The target is a DUF1493 family protein from Pseudomonas.

Target sequence: MSLKTAINLDLGCDGADAEQLMQELEELFVIDFIDYDAYRYFQPEGYDVFLKRRAKGRGDKIPLTIGMLYQAIKAKRWDTQELESL

Starting nanobody, numbered sequentially along the chain: DVQLQESGGGSVQAGGSLTLSCTASGLIYRILLIGWYRQAPGKERELIATIIGRRSKIYKDSVQGRFIITRDNTGDNTKSTVTLQMNRLKPEDTAVYYCNTFDLETERETWGQGTRVTVSS

Predicted structure:
């Protein structure tokens, strides 16, 4: 595991799991997620569950890395432009 | 610094089960992620299961459905016990298993000493 490991593309975290994770992070660390757009990284939960499994490879989704999570925790804010430039 | 202490390794027949434990000390923001790695003879160490926070679990395909990672924090969030329940074990699961965390405060990885798991056919 490294700061470059992508939870969506490398580890297979899906949108439902990610939604739970972001809620837990907000509760634990009081993070402002107003700029967070899950569609950049995942397919929406309930959109089409069967197509979610066929999005393996995820070439059109941006990596959501462990480093981005840690930086958002330190900053107490999800800043998409800043995090995606890491 | 965060300290990790592992236990639960041993020998088992194929099809059997084992439970590994990793006790991590530190505030939860320092031990947000705890991962289980394994290293089989002649292979590189590989990440097989991760728990983020209290409930978010991610598994490598080779263990998905057989291994279960869970986390139990102490009441003030200064200690966590992470358990890896390993079911339907196969000889290819034979490895030294390590728990690992990334300390957010110091930005350093911390590893346990490893626990050996041997699965006989």
């Amino acid at each position: 595991m490294s700061l470059k490991t992508a939870i969506n593309l490398d580890l297979g975290c899906d949108g439902a799991d990610a939604e739970q994770l972001m809620q837990e992070l907000e509760e634990l660390f009081v993070i402002d997620f107003i700029d967070y757009d899950a569609y950049r990284y995942f397919q929406p939960e309930g959109y089409d569950v069967f197509l979610k499994r066929r999005a393996k490879g995820r070439g059109d989704k941006i990596p959501l890395t462990i480093g981005m999570l840690y930086q958002a925790i330190k900053a107490k804010r999800w800043d998409t432009q800043e995090l995606e430039s890491l | 610094d965060v300290q990790l202490q592992e236990s639960g390794g041993g020998s088992v027949q194929a099809g059997g089960s084992l439970t590994l434990s990793c006790t991590a000390s530190g505030l939860i923001y320092r031990i947000l992620l705890i991962g289980w790695y394994r290293q089989a003879p002649g292979k590189e160490r590989e990440l097989i299961a991760t728990i983020i926070g209290r409930r978010s679990k991610i598994y490598k395909d080779s263990v998905q459905g057989r291994f279960i990672i869970t986390r139990d924090n102490t009441g003030d969030n200064t200690k966590s016990t992470v358990t890896l329940q390993m079911n339907r074990l196969k000889p290819e699961d034979t490895a030294v298993y390590y728990c690992n965390t990334f300390d957010l405060e110091t930005e350093r990885e911390t590893w346990g000493q490893g626990t050996r798991v041997t699965v006989s056919s």

Every structure and binding effect described here is predicted by computation rather than measured.

## Variant 1: position 102

The first swap is Phe102 to Leu in the binder's CDR3 loop. Phe102 rests against target Leu3 and Tyr70 and makes a backbone hydrogen bond to Tyr70. Predicted affinity rises sharply, and this variant becomes the baseline.

Leucine keeps those contacts and adds target Ser2. Nearby, binder Leu104 gains a backbone hydrogen bond to target Lys74, while CDR1 loses contact with target Leu28 and Phe29. A somewhat smaller hydrophobic side chain may let CDR3 settle more closely.

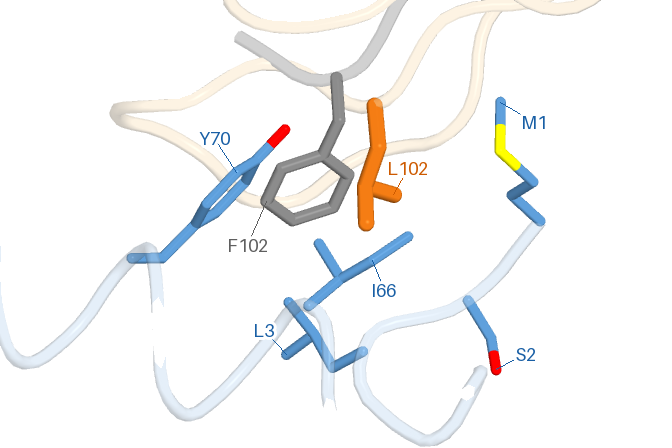
Phe102 to Leu, with the old side chain gray, the new one orange, and target residues including Ser2, Leu3 and Tyr70 blue. Only one of the repeated predictions is pictured each time, with dashes for its possible hydrogen bonds; only those that persist from model to model count as bonds in the text.

## Variant 2: positions 102 and 104

Leu102 to Glu and Leu104 to Thr alter two CDR3 leucines, which between them touch target Ser2, Leu3, Tyr70 and Ile73. The pair is computed to be strongly unfavorable. No reliable bound arrangement emerges, so there are no new contacts to read. Burying a charge at 102 is a plausible cost, although the swaps are not separated.

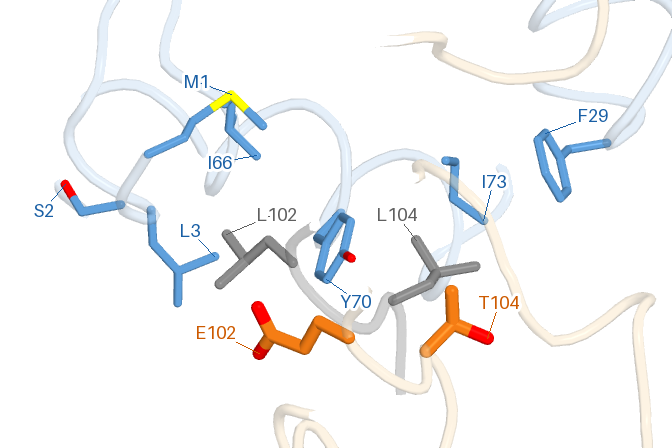
Leu102 to Glu and Leu104 to Thr, with target Leu3, Tyr70 and Ile73.

## Variant 3: position 104

Leu104 to Ala trims a CDR3 residue that touches target Tyr70 and Ile73 and has a backbone hydrogen bond to Lys74. Predicted affinity is about the same, and the baseline keeps leucine.

Alanine retains only Tyr70, and binder Glu107 loses its salt bridge to target Lys74. New contacts, including binder Leu102 with target Ile66, may compensate.

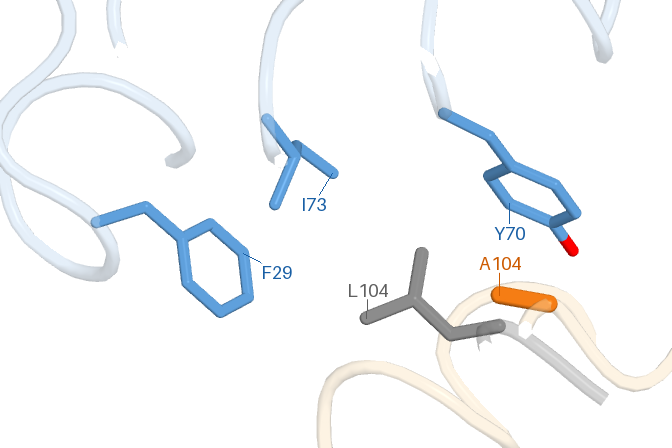
Leu104 to Ala, with target Phe29, Tyr70 and Ile73.

## Variant 4: positions 52 and 102

Ile52 to Tyr changes a CDR2 contact with target Leu21, and Leu102 to Asp changes the contact with target Ser2, Leu3 and Tyr70. Predicted affinity falls steeply. Again the binder cannot be placed with confidence. As in variant 2, an acid at 102 may suit its nonpolar neighbors poorly, but the bulky tyrosine could also contribute.

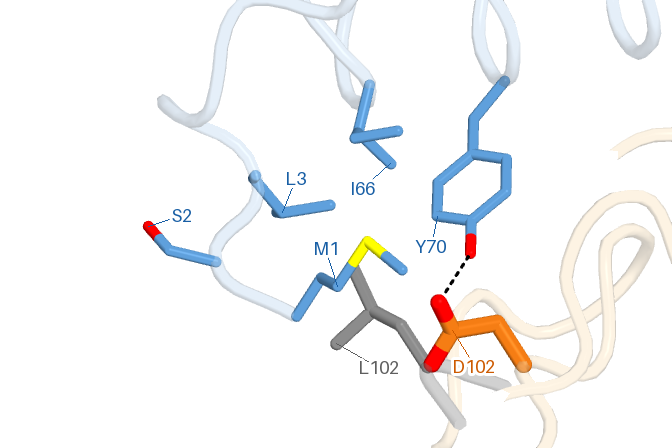
Leu102 to Asp, with target Leu3, Ile66 and Tyr70.

## Variant 5: positions 52 and 105

Ile52 to Val shortens the side chain against target Leu21, while Glu105 to Asn neutralizes a CDR3 residue that only grazes target Lys74. This variant is expected to be a weaker binder. Both positions keep their neighbors, so the contacts do not explain the decline.

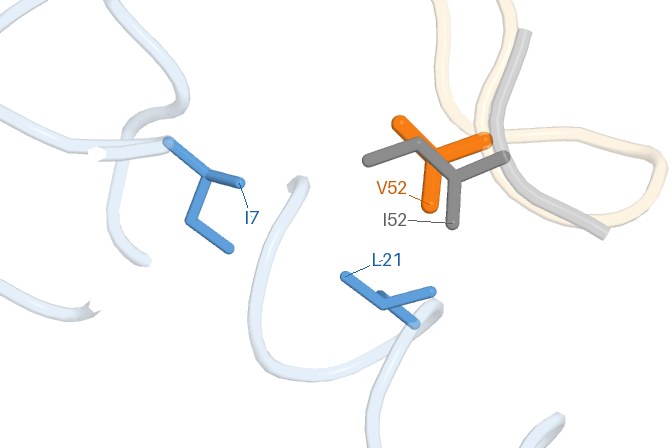
Ile52 to Val, with target Ile7 and Leu21.

## Variant 6: positions 54 and 107

Arg54 to Lys in CDR2 accompanies Glu107 to Met in CDR3. Arg54 has a backbone hydrogen bond to target Glu24, while Glu107 touches target Leu3 and forms the Lys74 salt bridge. Predicted affinity decreases greatly.

Lys54 scarcely reaches Glu24. Met107 lies against target Leu3, Ile66 and Tyr70, while CDR1 loses contacts with the latter two. Lost polar bonds and displacement of CDR1 could both matter.

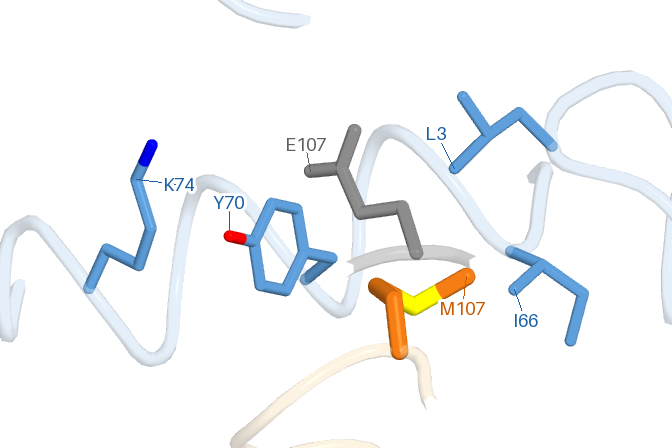
Glu107 to Met, with target Leu3, Ile66, Tyr70 and Lys74.

## Variant 7: positions 32 and 107

Leu32 to Glu replaces a CDR1 residue lying against target Leu25 and Tyr70, and Glu107 to Gly removes the side chain meeting target Leu3 and Lys74. The result is expected to be a much weaker binder.

Glu32 finds no stable partner, Gly107 only brushes Tyr70, and binder Leu102 loses much of its hold. Charging a hydrophobic contact while making CDR3 more flexible may unsettle this whole region.

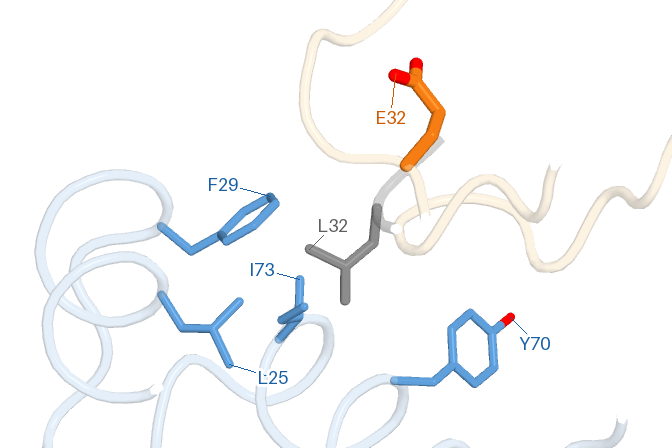
Leu32 to Glu, with target Leu25, Phe29 and Tyr70.

## Variant 8: position 32

Leu32 to Val puts a shorter side chain at the contact with target Leu25 and Tyr70. Predicted affinity holds roughly steady, and leucine stays. Valine leaves Leu25 but touches target Phe29, Tyr70 and Ile73, apparently exchanging one hydrophobic fit for a comparable one.

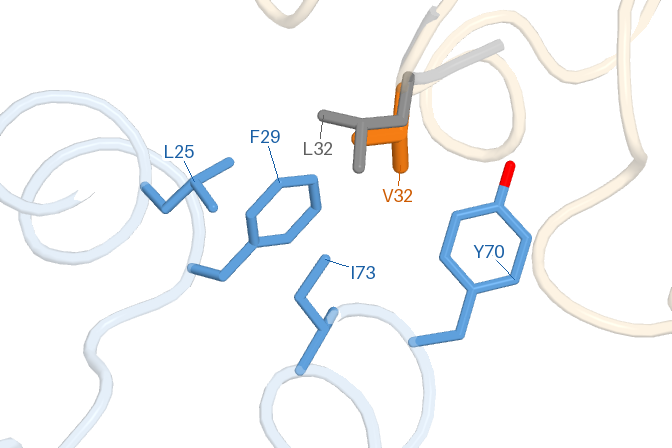
Leu32 to Val, with target Leu25, Phe29, Tyr70 and Ile73.

## Variant 9: positions 35 and 109

Gly35 to Pro in CDR1 comes with Glu109 to Lys in CDR3. Gly35 skims target Met1, and Glu109 hydrogen-bonds to that residue's backbone. The combination is computed to be highly unfavorable.

Pro35 now rests on Met1 and Lys109 keeps the bond, though binder Leu104 loses its bond to target Lys74. These contacts explain little. Backbone strain from proline or the charge reversal may be responsible.

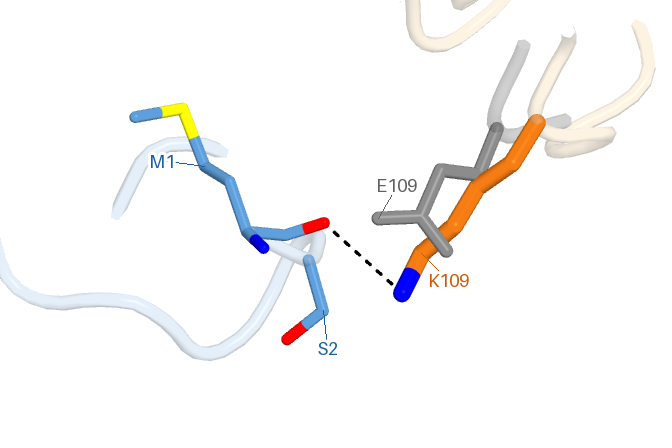
Glu109 to Lys, with target Met1 and Ser2.

## Variant 10: position 54

Arg54 to Asn replaces the residue with a backbone hydrogen bond to target Glu24. The swap is computed to be about neutral and is not kept. Asparagine preserves that bond and adds another to Glu24, suggesting that arginine's positive charge is dispensable.

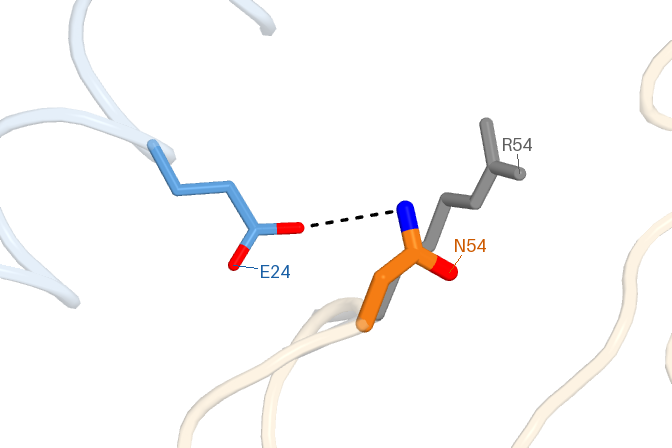
Arg54 to Asn, with target Glu24.

## Variant 11: position 58

Ile58 to Met changes a CDR2 residue lying across target Leu11, Gly12 and Cys13. Predicted affinity increases, and Met58 joins Leu102 in the baseline.

Methionine keeps Leu11 and Cys13, and binder Leu33 gains contact with target Tyr70. The longer, unbranched side chain may adapt better to this surface.

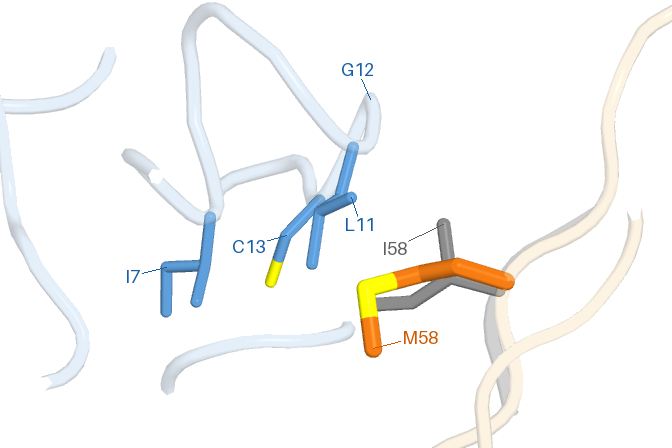
Ile58 to Met, with target Leu11, Gly12 and Cys13.

## Variant 12: position 32

Leu32 to Phe brings an aromatic ring to the contact with target Leu25 and Tyr70. Predicted affinity falls.

The ring touches target Leu25, Leu28 and Phe29, but binder positions 32 and 33 both lose Tyr70. Leucine and valine at 32 each reach that tyrosine, so keeping it may matter more than covering new surface.

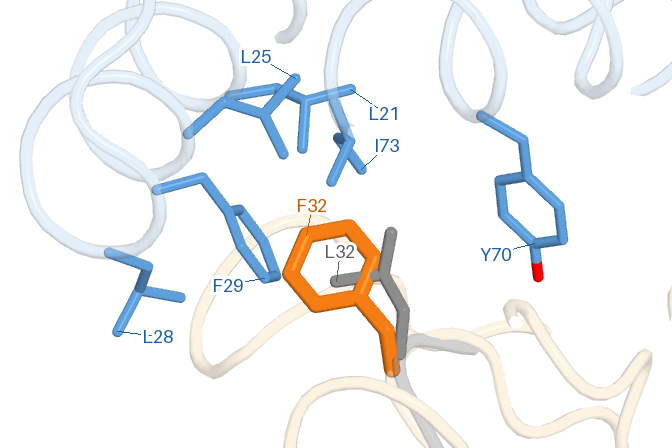
Leu32 to Phe, with target Leu25, Leu28, Phe29 and Tyr70.

## Variant 13: position 102

Leu102 to Ala cuts back the side chain touching target Ser2, Leu3 and Tyr70. A far weaker binder is expected.

Alanine keeps Tyr70, including the backbone bond, but no longer reaches Ser2 or Leu3. Binder Glu109 also loses its bond to target Met1. Read alongside variant 1, this suggests a space that alanine underfills and phenylalanine fits awkwardly.

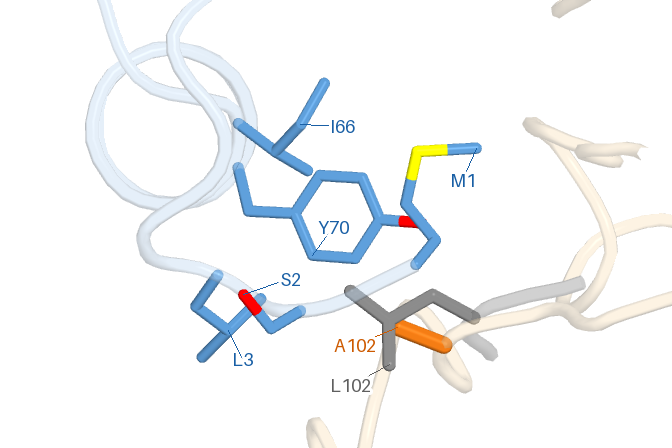
Leu102 to Ala, with target Ser2, Leu3 and Tyr70.

## Variant 14: positions 33 and 58

Leu33 to Val shortens a CDR1 residue touching target Met1, Ile66 and Tyr70, while Met58 to Phe alters the contact with target Leu11 and Cys13. The pair is computed to be favorable, and both swaps enter the baseline.

Val33 keeps the same partners. Phe58 additionally reaches target Asp17, and binder Thr50 gains target Leu11. Fuller packing around Leu11 is a possible reason, but neither swap can be credited alone.

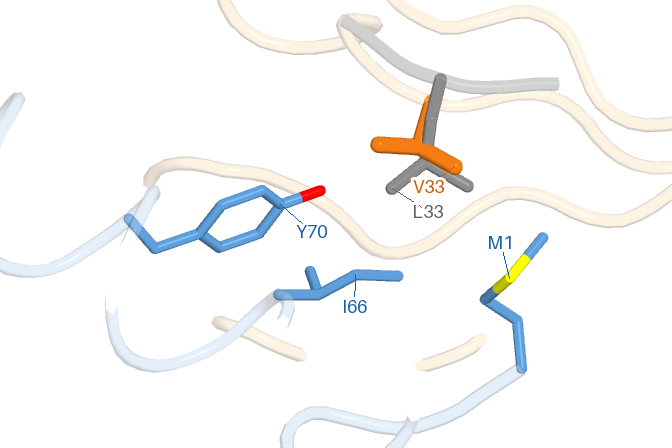
Leu33 to Val, with target Met1, Ile66 and Tyr70.

## Variant 15: positions 32 and 104

Leu32 to Ile is paired with Leu104 to Glu. Leu32 touches target Leu25 and Tyr70, while Leu104 meets target Phe29, Tyr70, Ile73 and Lys74. Predicted affinity decreases.

Ile32 trades Leu25 for Phe29, Glu104 retains only Tyr70, and binder Arg55 loses a salt bridge to target Glu27. Since alanine is tolerated at 104, charge seems a likelier problem there than lost packing, though Ile32 may share the cost.

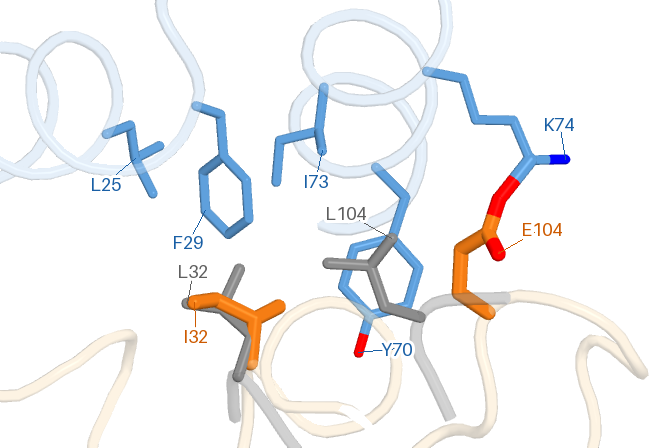
Leu32 to Ile and Leu104 to Glu, with target Leu25, Phe29, Tyr70 and Ile73.

## Variant 16: positions 35 and 58

Gly35 to Thr enlarges the residue skimming target Met1, and Phe58 to Glu replaces the ring against target Leu11, Cys13 and Asp17. Predicted affinity falls by a wide margin.

Thr35 contacts Met1, while Glu58 stays on its patch with its negative charge close to Asp17. Repulsion is a likely cost, and crowding at 35 may add to it.

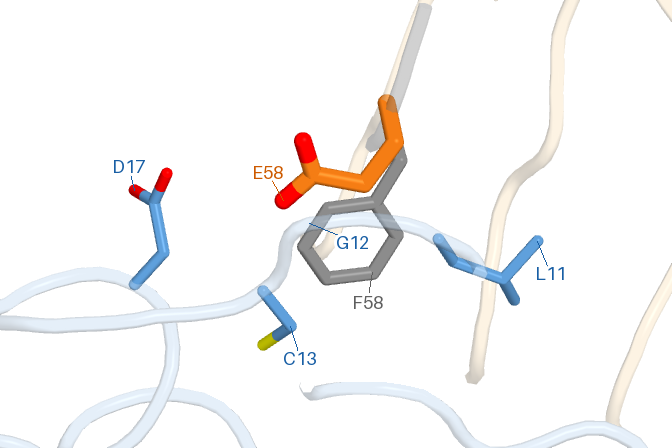
Phe58 to Glu, with target Leu11, Cys13 and Asp17.

## Variant 17: positions 103 and 107

Asp103 to Lys and Glu107 to Gln both alter CDR3's charge. Asp103 hardly meets target Tyr70, whereas Glu107 touches target Leu3 and pairs with Lys74. Together the swaps are computed to be unfavorable.

Lys103 remains peripheral, and Gln107 keeps only Leu3. Binder Leu104 and Glu105 also lose their backbone bonds to Lys74. A less negative loop may be a poorer partner for this lysine.

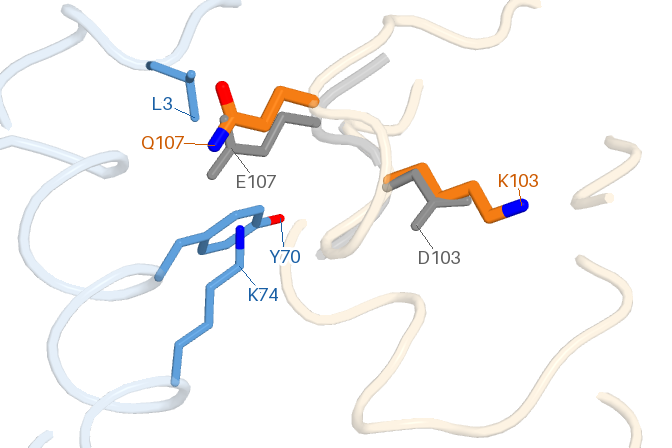
Asp103 to Lys and Glu107 to Gln, with target Leu3, Tyr70 and Lys74.

## Variant 18: position 54

Arg54 to Gln returns to the position hydrogen-bonded to target Glu24. Predicted affinity is essentially unchanged, and arginine stays. Glutamine preserves the backbone bond, as asparagine does, so that bond may matter more than the side chain's charge.

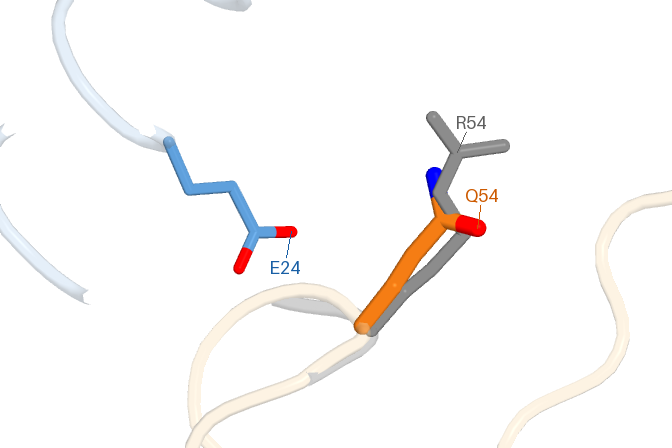
Arg54 to Gln, with target Glu24.

## Variant 19: position 56

Ser56 to Gly removes a small CDR2 side chain resting on target Leu21. The variant is expected to be a weaker binder.

Glycine only brushes target Leu21 and Glu24, and CDR3 loses its backbone bonds to target Lys74. Lost packing and a more flexible CDR2 may shift how the whole binder sits.

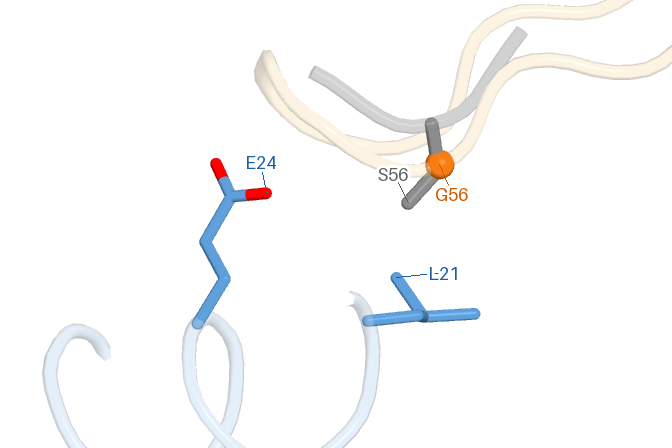
Ser56 to Gly, with target Leu21 and Glu24.

## What the predictions favor

The best design overall is variant 14, which differs from the start by Leu33 to Val, Ile58 to Phe and Phe102 to Leu. It is expected to be a much stronger binder than the starting nanobody, and its interface is modelled with confidence.

Final sequence: DVQLQESGGGSVQAGGSLTLSCTASGLIYRILVIGWYRQAPGKERELIATIIGRRSKFYKDSVQGRFIITRDNTGDNTKSTVTLQMNRLKPEDTAVYYCNTLDLETERETWGQGTRVTVSS

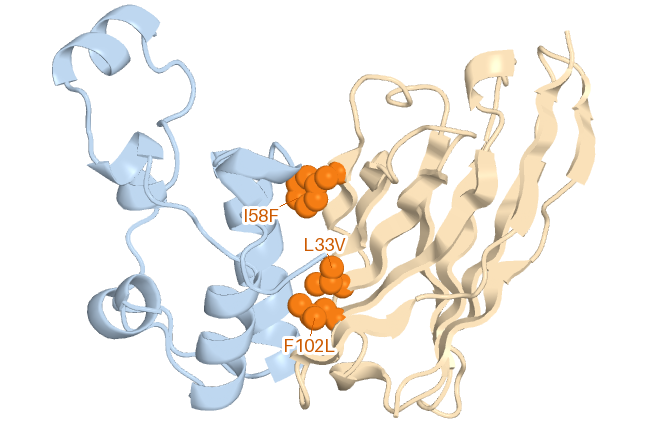
The final complex, with the target pale blue, the binder pale orange and side chains that differ from the start as orange spheres.

The clearest preference is for a medium-sized hydrophobic side chain at binder position 102, against target Ser2, Leu3 and Tyr70. Leucine is strongly favored there over phenylalanine or alanine. At binder position 58, beside target Leu11 and Cys13, the predictions favor methionine over isoleucine, and phenylalanine further still when paired with Val33. Binder position 32 suits leucine or valine, with an aliphatic neighbor at 33 covering target Met1, Ile66 and Tyr70.

Around these contacts, the predictions favor keeping binder Ile52 and Ser56 against target Leu21, and an acidic CDR3 near target Lys74, although variant 3 loses the Glu107 salt bridge at no net cost. There is more freedom at binder position 54, which accepts asparagine or glutamine, and at 104, which accepts alanine.

The predictions argue against phenylalanine at 32 and glycine at 56. With less certainty, because the evidence comes from paired swaps, they also argue against enlarging binder Gly35, replacing Glu107, or placing acids at the hydrophobic positions 32, 58, 102 and 104.